# Redesigning a nanobody against a DUF6894 protein

The target is a DUF6894 domain-containing protein from Nitrobacteraceae.

Target sequence: MPRYFFHVHNVEPSIDTQGEELPDDEAAWREATSYAGALFKDIDGRFRPGQEWSLEVMNETRKPIFFIHVGSRRKK

Starting nanobody, numbered sequentially along the chain: QLQLQESGPGLVKPSETLSLTCTVSGGSTLIHLFNWGWIRQPPGKGLEWIGHINPNRKTNYNPSLENRVTISVDTSKNQFSLKLSSVTAADTAVYYCARFAQLAEDYGVGSVAYRGQGTLVTVSS

Folding the sequences together gives this model.
């Protein structure tokens, strides 16, 4: 099974050195959205307007295949 | 959906090592990407953070316990563990395994995102 890597950028960056074997890119996307959802819920009010973070998924040849960006802003 | 189940002996003799395991199920299979750890509640007292292990096996321990605590993860078994050495009666408490919030700036009981049901460990002769 292909191996995928899930990297978090900005606000306590996290590098996935282990990776996870998943059946295909669709499975990797589902895991990415689940992981991003868990991270966003973990904010619990500590995510301030103007902050941003992202999740990058790389395949086993280290090519980026998915990117999720969460941004925010204060509107006046 | 996420289920955390504590297991281990409920009675430990003074000076011995308290050893607990938490089995993770029902959630994402990406165990290595989350922060896992332990909190406890001694009888009649508040919750106390013991520590947690971050992705890539970096650990963070409560300074008051750090010389006696080891937290480890076995991703192949979806398990993580607590070892607390040289226990005394003061270590009697309900122990909870927990997932700790990622993006948190501070460590402690306030960063617990999800916890198990808890297991009582009594330190007694």
């Amino acid at each position: 099974m292909p191996r995928y890597f899930f990297h978090v950028h900005n606000v306590e960056p996290s590098i996935d050195t282990q990776g996870e074997e998943l059946p295909d890119d669709e499975a990797a996307w589902r895991e990415a959205t689940s992981y991003a959802g868990a991270l966003f819920k973990d904010i619990d009010g500590r995510f301030r307007p103007g902050q941003e973070w992202s999740l990058e998924v790389m395949n086993e040849t280290r090519k980026p295949i998915f990117f999720i960006h969460v941004g925010s802003r204060r509107k006046k | 959906q996420l289920q955390l189940q504590e297991s281990g002996p409920g009675l430990v003799k003074p000076s011995e090592t308290l050893s607990l395991t938490c089995t993770v199920s029902g959630g994402s299979t990406l165990i290595h990407l989350f922060n896992w750890g332990w909190i406890r509640q001694p009888p009649g007292k508040g919750l106390e953070w013991i520590g947690h292990i971050n992705p890539n096996r970096k650990t963070n321990y409560n300074p008051s316990l750090e010389n006696r605590v080891t937290i480890s993860v076995d991703t192949s078994k979806n398990q993580f563990s607590l070892k607390l050495s040289s226990v005394t009666a003061a270590d009697t408490a309900v122990y909870y395994c927990a997932r700790f919030a990622q993006l948190a700036e501070d460590y402690g009981v306030g960063s617990v995102a999800y916890r198990g049901q808890g297991t009582l460990v009594t330190v007694s002769s």

Every structure and binding outcome here is computed rather than measured.

## 1. N56R

The binder's N56, in CDR2, hydrogen-bonds to the target's T17 and to the backbone of I15 and T17. With N56R, the modelled complex seems about as tightly bound, and the starting design remains the incumbent, or best so far.

The arginine finds no lasting partner, while binder L30 gains contact with target Y35. The asparagine's hydrogen bonds may contribute little, or the new contact may offset their loss.

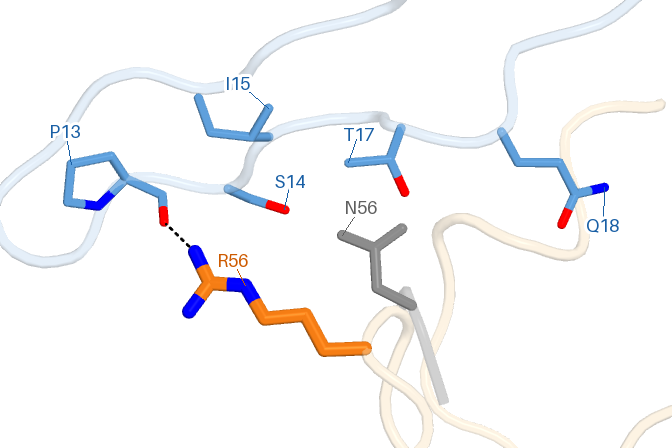
N56R near target I15 and T17, with the old side chain in gray, the new one in orange and target residues in blue. Each close-up shows one of several predicted models, with close polar atoms joined by dashes; the discussion ignores those that don't recur across predictions.

## 2. L33D and R99K

In CDR1, L33 rests against target F6, D16 and Y35, and its backbone hydrogen-bonds to Y35. In CDR3, R99 forms a salt bridge with target D42. If L33D and R99K are made, predicted binding is poorer, so the incumbent stays.

The binder cannot be placed reliably. Aspartate probably sits badly among aromatic rings and beside another acid, and lysine may not reproduce arginine's bridge, but the two effects cannot be separated.

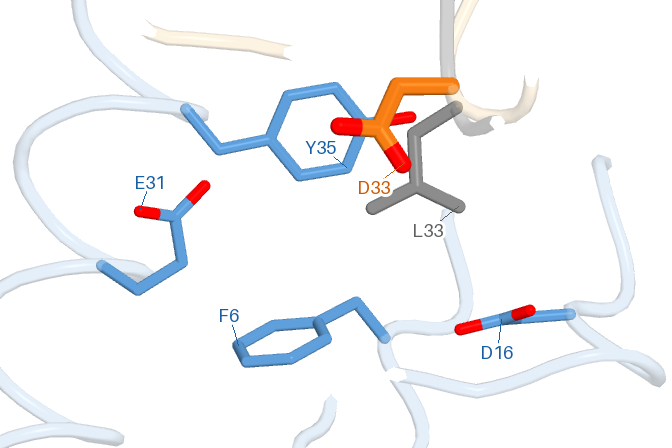
L33D with target F6, D16, E31 and Y35.

## 3. Q102W and G110D

Both changes fall in CDR3. Q102 touches target L39 and makes a backbone hydrogen bond to D42, while G110 has no consistent contact. Placed in the incumbent, Q102W and G110D shift predicted binding favorably, and both are carried forward.

W102 keeps the backbone bond, adds a hydrogen bond to the backbone of target E12, and spreads over V8, V11, E12, L39, D42, I43 and W53. Binder L30 also gains target Y35, while D110 finds no regular partner. Covering a largely hydrophobic patch is a plausible benefit, though this design isolates neither change.

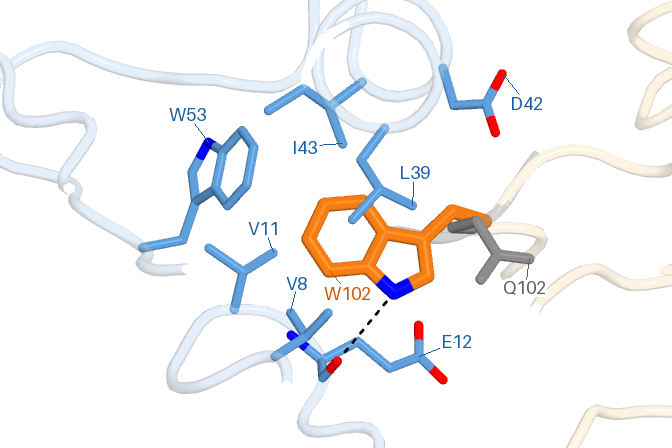
Q102W among target V8, V11, E12, L39, D42, I43 and W53.

## 4. H32R

H32, in CDR1, hydrogen-bonds to target D16 and lies against D16, Q18 and G19. With H32R, the modelled complex seems more loosely bound, and histidine stays.

R32 looks attractive, forming salt bridges with target D16 and E20 and a hydrogen bond to the G19 backbone. However, binder L30 and L33 lose their contacts with target Y35 and D16, respectively, and framework T75 loses its hydrogen bond to target Q18. Accommodating arginine may cost its neighbors more than the bridges repay.

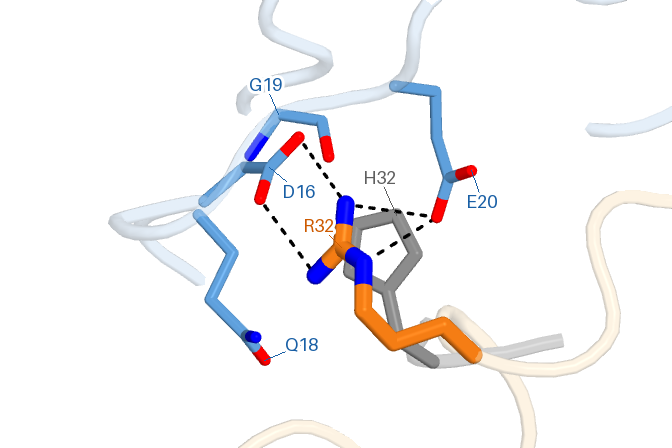
H32R beside target D16, Q18, G19 and E20.

## 5. L33W

Binder L33 sits against target F6, D16 and Y35. If L33W is made, binding is expected to be far poorer, and the change is dropped.

No dependable arrangement of the complex emerges, so contacts cannot explain the result. Tryptophan's rigid double ring may simply be too large for this space.

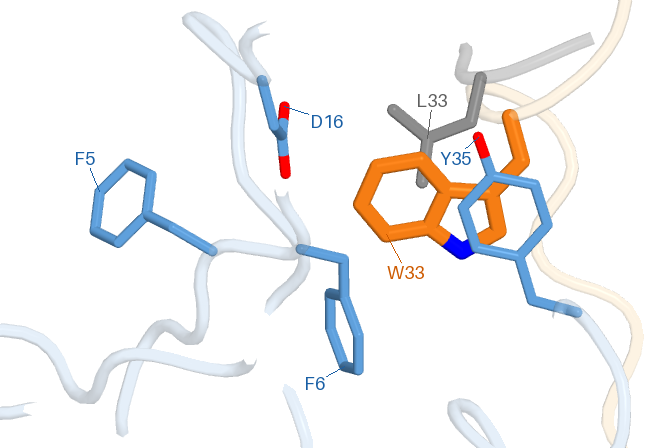
L33W with target F5, F6, D16 and Y35.

## 6. W102F

Binder W102 covers the target patch that includes V8, V11, L39, I43 and W53. W102F, placed in the incumbent, leaves predicted binding about where it was, so tryptophan is retained.

F102 keeps the backbone bond to target D42 and touches E12, Y35, A38, L39 and D42, while binder L103 gains packing against target R46. A different footprint does equally well, suggesting that tryptophan's particular contacts are not essential.

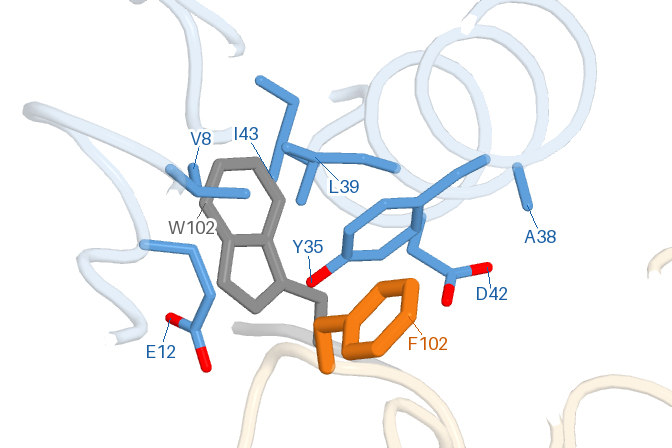
W102F near target E12, Y35, A38, L39 and D42.

## 7. R99Y

Binder R99 pairs its positive charge with target D42. With R99Y, the modelled complex seems far more loosely bound, and the incumbent stands.

The binder's placement is too uncertain to read new contacts. Tyrosine cannot form a salt bridge, so the lost charge is a likely cause, though the ring's shape could also matter.

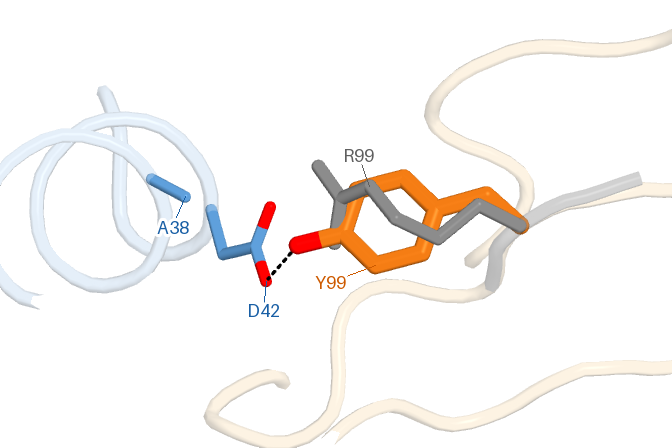
R99Y beside target A38 and D42.

## 8. L30I

L30, in CDR1, nestles against target F6, E20, E31 and Y35. If L30I is made, predicted binding is comparable, and leucine stays.

I30 keeps all those partners except Y35. Binder T29 loses its hydrogen bonds to target E31, while binder L33 gains a backbone bond to target Y35. The site appears to accept either hydrophobic shape, with small adjustments that roughly cancel.

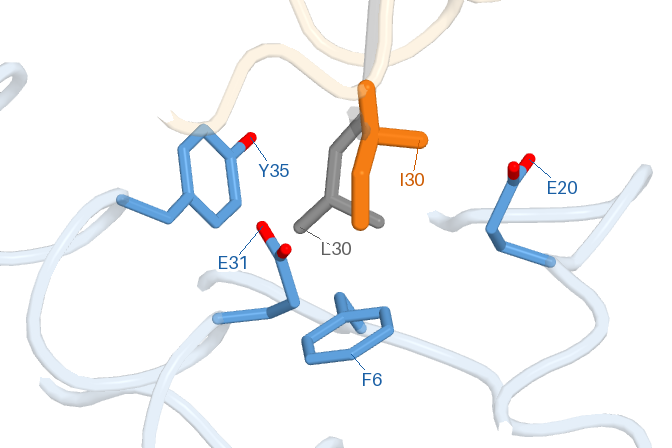
L30I with target F6, E20, E31 and Y35.

## 9. A101S and L103F

In CDR3, A101 touches target D42, while L103 contacts target V11, E12 and I43 and makes a backbone hydrogen bond to R46. Together in the incumbent, A101S and L103F shift predicted binding unfavorably, and neither is kept.

The model offers no trustworthy geometry. Added polarity at 101, added bulk at 103, or both could be responsible.

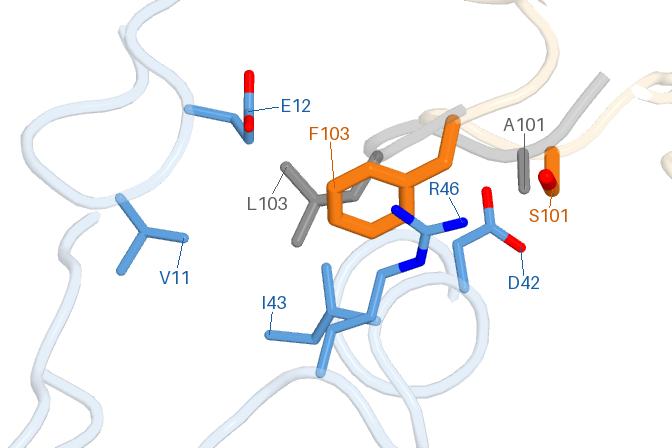
A101S and L103F near target V11, E12, D42, I43 and R46.

## 10. W102G

Binder W102 spans the target's hydrophobic patch around L39 and W53 and forms hydrogen bonds with E12 and D42. With W102G, which removes the side chain entirely, the modelled complex seems far more tightly bound. This design becomes the incumbent.

G102 only grazes target L39, but neighboring L103 leaves target V11 and takes up L39 and W53. Binder L33 gains a backbone bond to target Y35, while binder T29 loses its backbone bond to target E31. Glycine's small size and backbone freedom may let the loop seat leucine in a way that glutamine and the aromatic rings do not. A residue with many contacts can still be worth replacing.

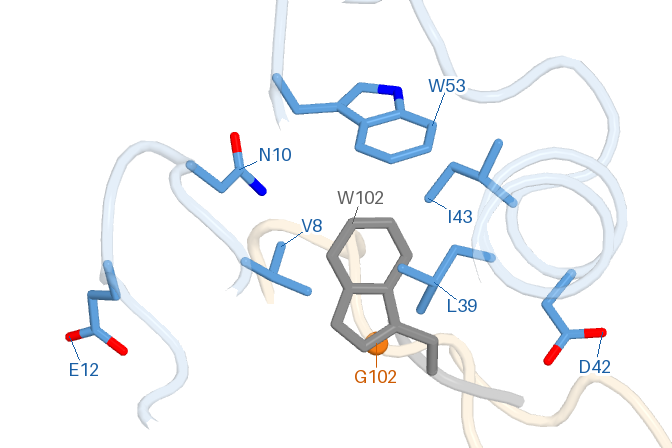
W102G among target V8, E12, L39, D42, I43 and W53.

## 11. H32R and L103F

Binder H32 hydrogen-bonds to target D16 and touches Q18 and G19, while binder L103 now rests on target L39 and W53. If H32R and L103F are made, binding is expected to be poorer, so both are discarded.

R32 again bridges to target D16 and E20. F103 loses target L39 and contacts N10, I43, F47 and W53. Arginine fared poorly in design 4, but either change could be at fault here.

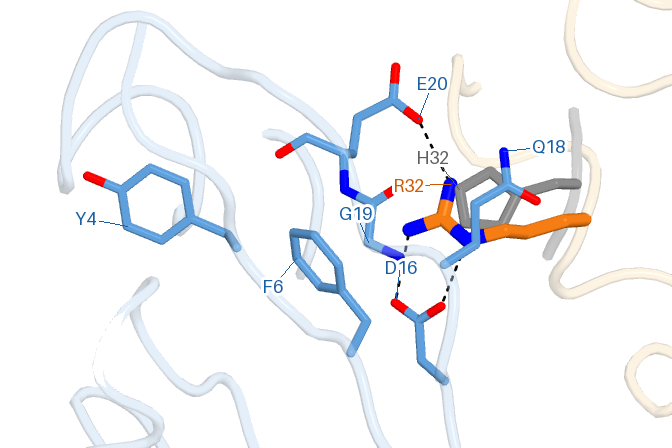
H32R near target F6, D16, Q18, G19 and E20.

## 12. F34Y and L103W

F34, in CDR1, leans on Y35 and A38 of the target's helix, and binder L103 meets target L39 and W53. F34Y and L103W, placed in the incumbent, shift predicted binding sharply for the worse. Neither is carried forward.

Y34 retains only target Y35. W103 reaches widely, touching target V11, E12, L39, D42, I43 and W53, but binder L30, D110 and A113 lose their links to target Y35, R46 and D42, respectively. Extra bulk may unsettle the wider fit, though the blame cannot be divided between the changes.

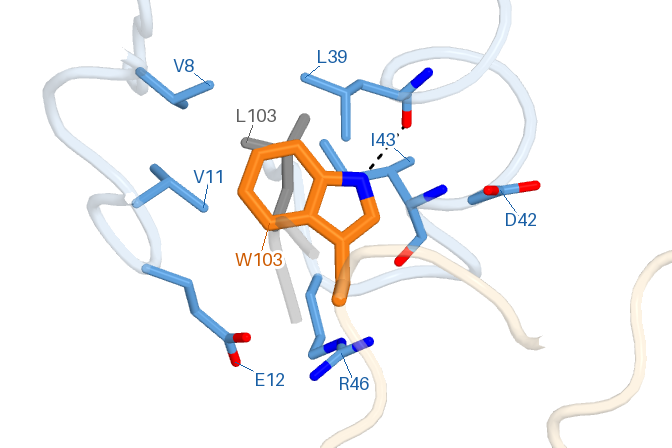
L103W with target V11, E12, L39, D42, I43 and R46.

## 13. L103F

Here binder L103, against target L39 and W53, is changed alone. With L103F, the modelled complex seems more loosely bound, and leucine stays.

F103 touches target V8, L39 and I43 but not W53. Binder G102 gains a backbone bond to target D42, yet binder D110 and A113 again lose target R46 and D42. Since phenylalanine is also hydrophobic, shape is the likelier problem.

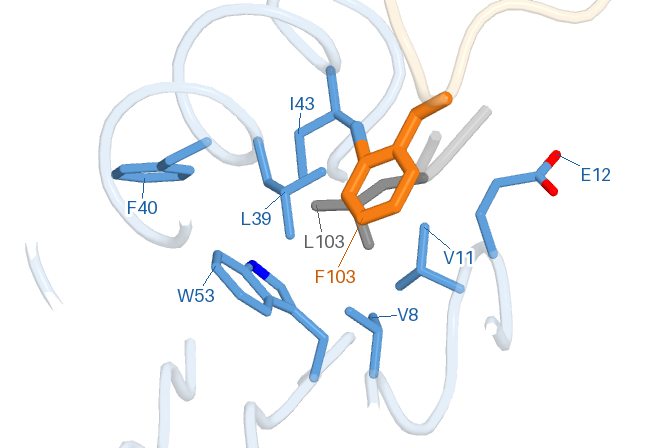
L103F among target V8, L39, I43 and W53.

## 14. Y114I

Y114, at the end of CDR3, just brushes target D42. If Y114I is made, predicted binding is comparable, and the incumbent is unchanged.

I114 has no persistent target contact. Binder L103 gains target I43, and binder D110 loses its backbone bond to target R46. Position 114 is probably too peripheral for this swap to matter much.

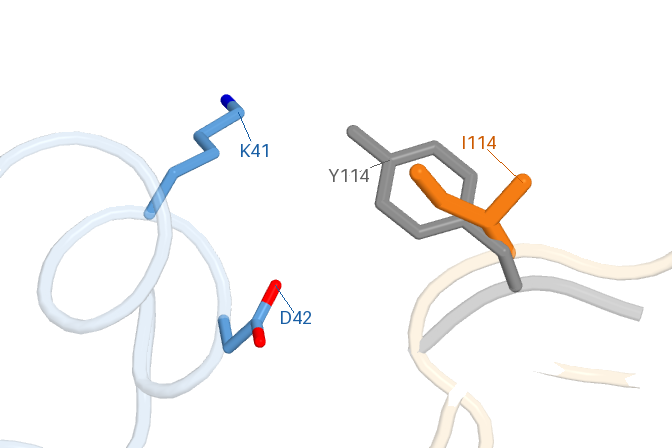
Y114I near target K41 and D42.

## 15. L33W alongside G102

Binder L33 still contacts target F6, D16 and Y35, with a backbone bond to Y35. L33W, placed in the current incumbent, causes a large unfavorable shift in predicted binding and is rejected again.

This time the contacts can be read. W33 keeps target F6 and Y35 but trades D16 for E31. Binder L30 loses target F6 and Y35, and binder H32 loses its hydrogen bond to target D16. The large ring appears to crowd out its own CDR1 neighbors.

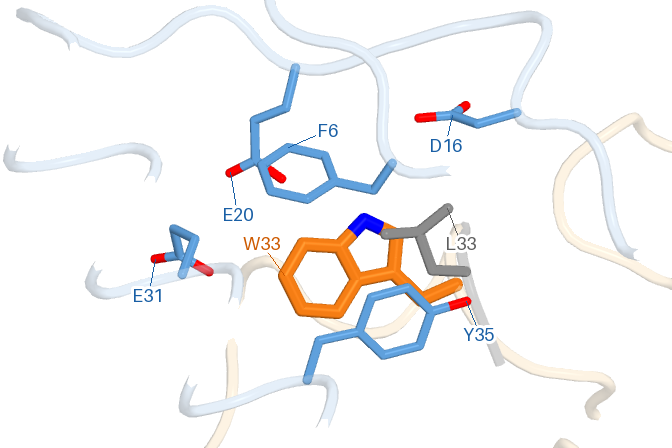
L33W with target F6, D16, E20, E31 and Y35.

## 16. A101K

Binder A101 tucks against target D42 and I43. With A101K, the modelled complex seems more loosely bound, so alanine stays.

K101 touches target D42 without forming a salt bridge and lies close to the positive R46. Binder L103 moves from target L39 and W53 to I43 and R46. Charge repulsion and the displaced leucine are both plausible costs.

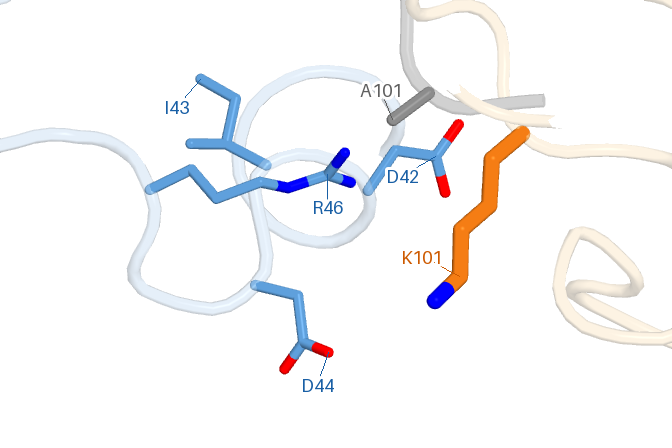
A101K beside target D42, I43, D44 and R46.

## 17. L103Y

Binder L103 lies against the nonpolar side chains of target L39 and W53. If L103Y is made, binding is expected to be poorer, and the incumbent holds.

Y103 leaves both partners, settling against target D42, I43 and R46 and hydrogen-bonding to the D42 backbone. As with L103F alone, binder D110 and A113 lose their target contacts. Aromatic rings seem to fit this position less well than compact, branched leucine.

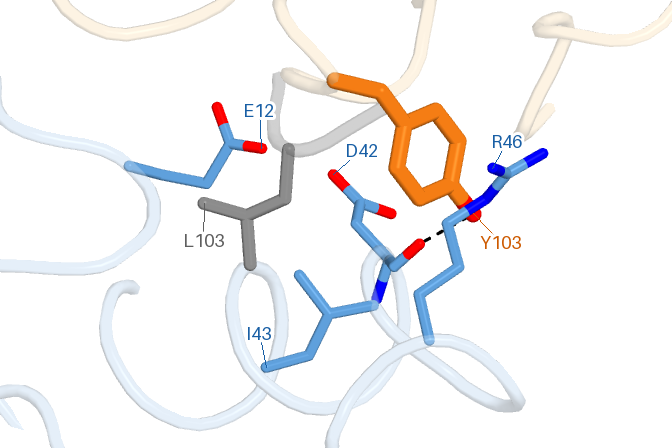
L103Y near target E12, D42, I43 and R46, with the old binder laid onto the new pose.

## 18. L33M

Binder L33 occupies the space beside target F6, D16 and Y35. L33M, placed in the incumbent, shifts predicted binding favorably and is kept.

M33 retains target D16 and Y35, including the backbone bond, and exchanges F6 for S14. Binder F34, P55 and L103 gain target L39, S14 and I43, respectively, although binder D110 loses its bond to target R46. Methionine is nonpolar, unlike aspartate, and slender and flexible, unlike tryptophan, which may let all three loops settle closer.

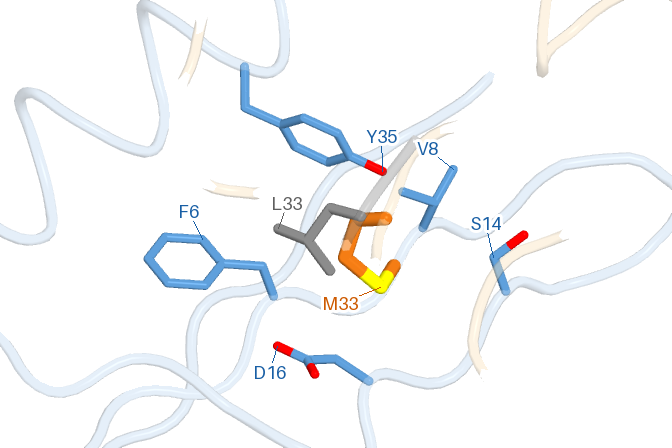
L33M among target F6, V8, S14, D16 and Y35.

## The resulting nanobody

Design 18 is the best overall, carrying L33M, Q102G and G110D. Its predicted binding is far better than that of the starting design, and its interface is modelled with confidence.

Final sequence: QLQLQESGPGLVKPSETLSLTCTVSGGSTLIHMFNWGWIRQPPGKGLEWIGHINPNRKTNYNPSLENRVTISVDTSKNQFSLKLSSVTAADTAVYYCARFAGLAEDYGVDSVAYRGQGTLVTVSS

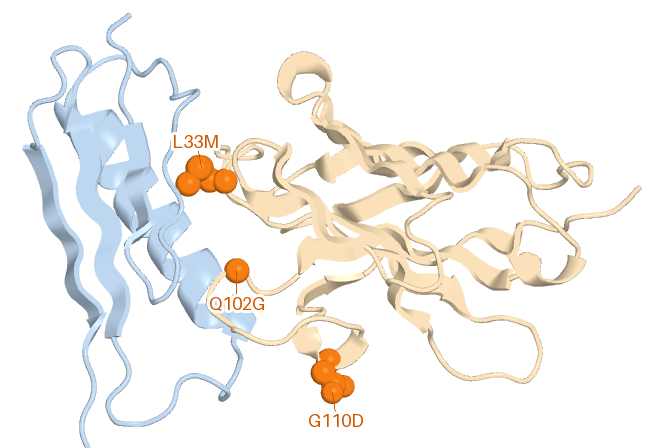
The whole final complex, with the target in pale blue, the binder in pale orange and side chains that differ from the start as orange spheres.

## What this target wants from a binder

The predictions favor a CDR1 that lays moderately sized nonpolar side chains around target F6 and Y35. Leucine and isoleucine do comparably at binder position 30, methionine does best of the residues tried at 33, and F34 rests against the target's helix. Binder S28 and T29 hydrogen-bond to target E31, and histidine at 32 is preferred to arginine as the partner for target D16.

In CDR3, they favor R99 opposite target D42, a small alanine at 101, glycine at 102, and leucine at 103 against target L39, I43 and W53. Binder positions 56 and 114 tolerate the swaps tried, and D110's own contribution is untested.

The changes to avoid, by these predictions, are tryptophan at 33, tyrosine at 99, lysine at 101 and aromatic rings at 103. Larger side chains often collect contacts of their own while costing their neighbors theirs, and the modelled complex tends to do better with residues that leave the surrounding loops room to fit.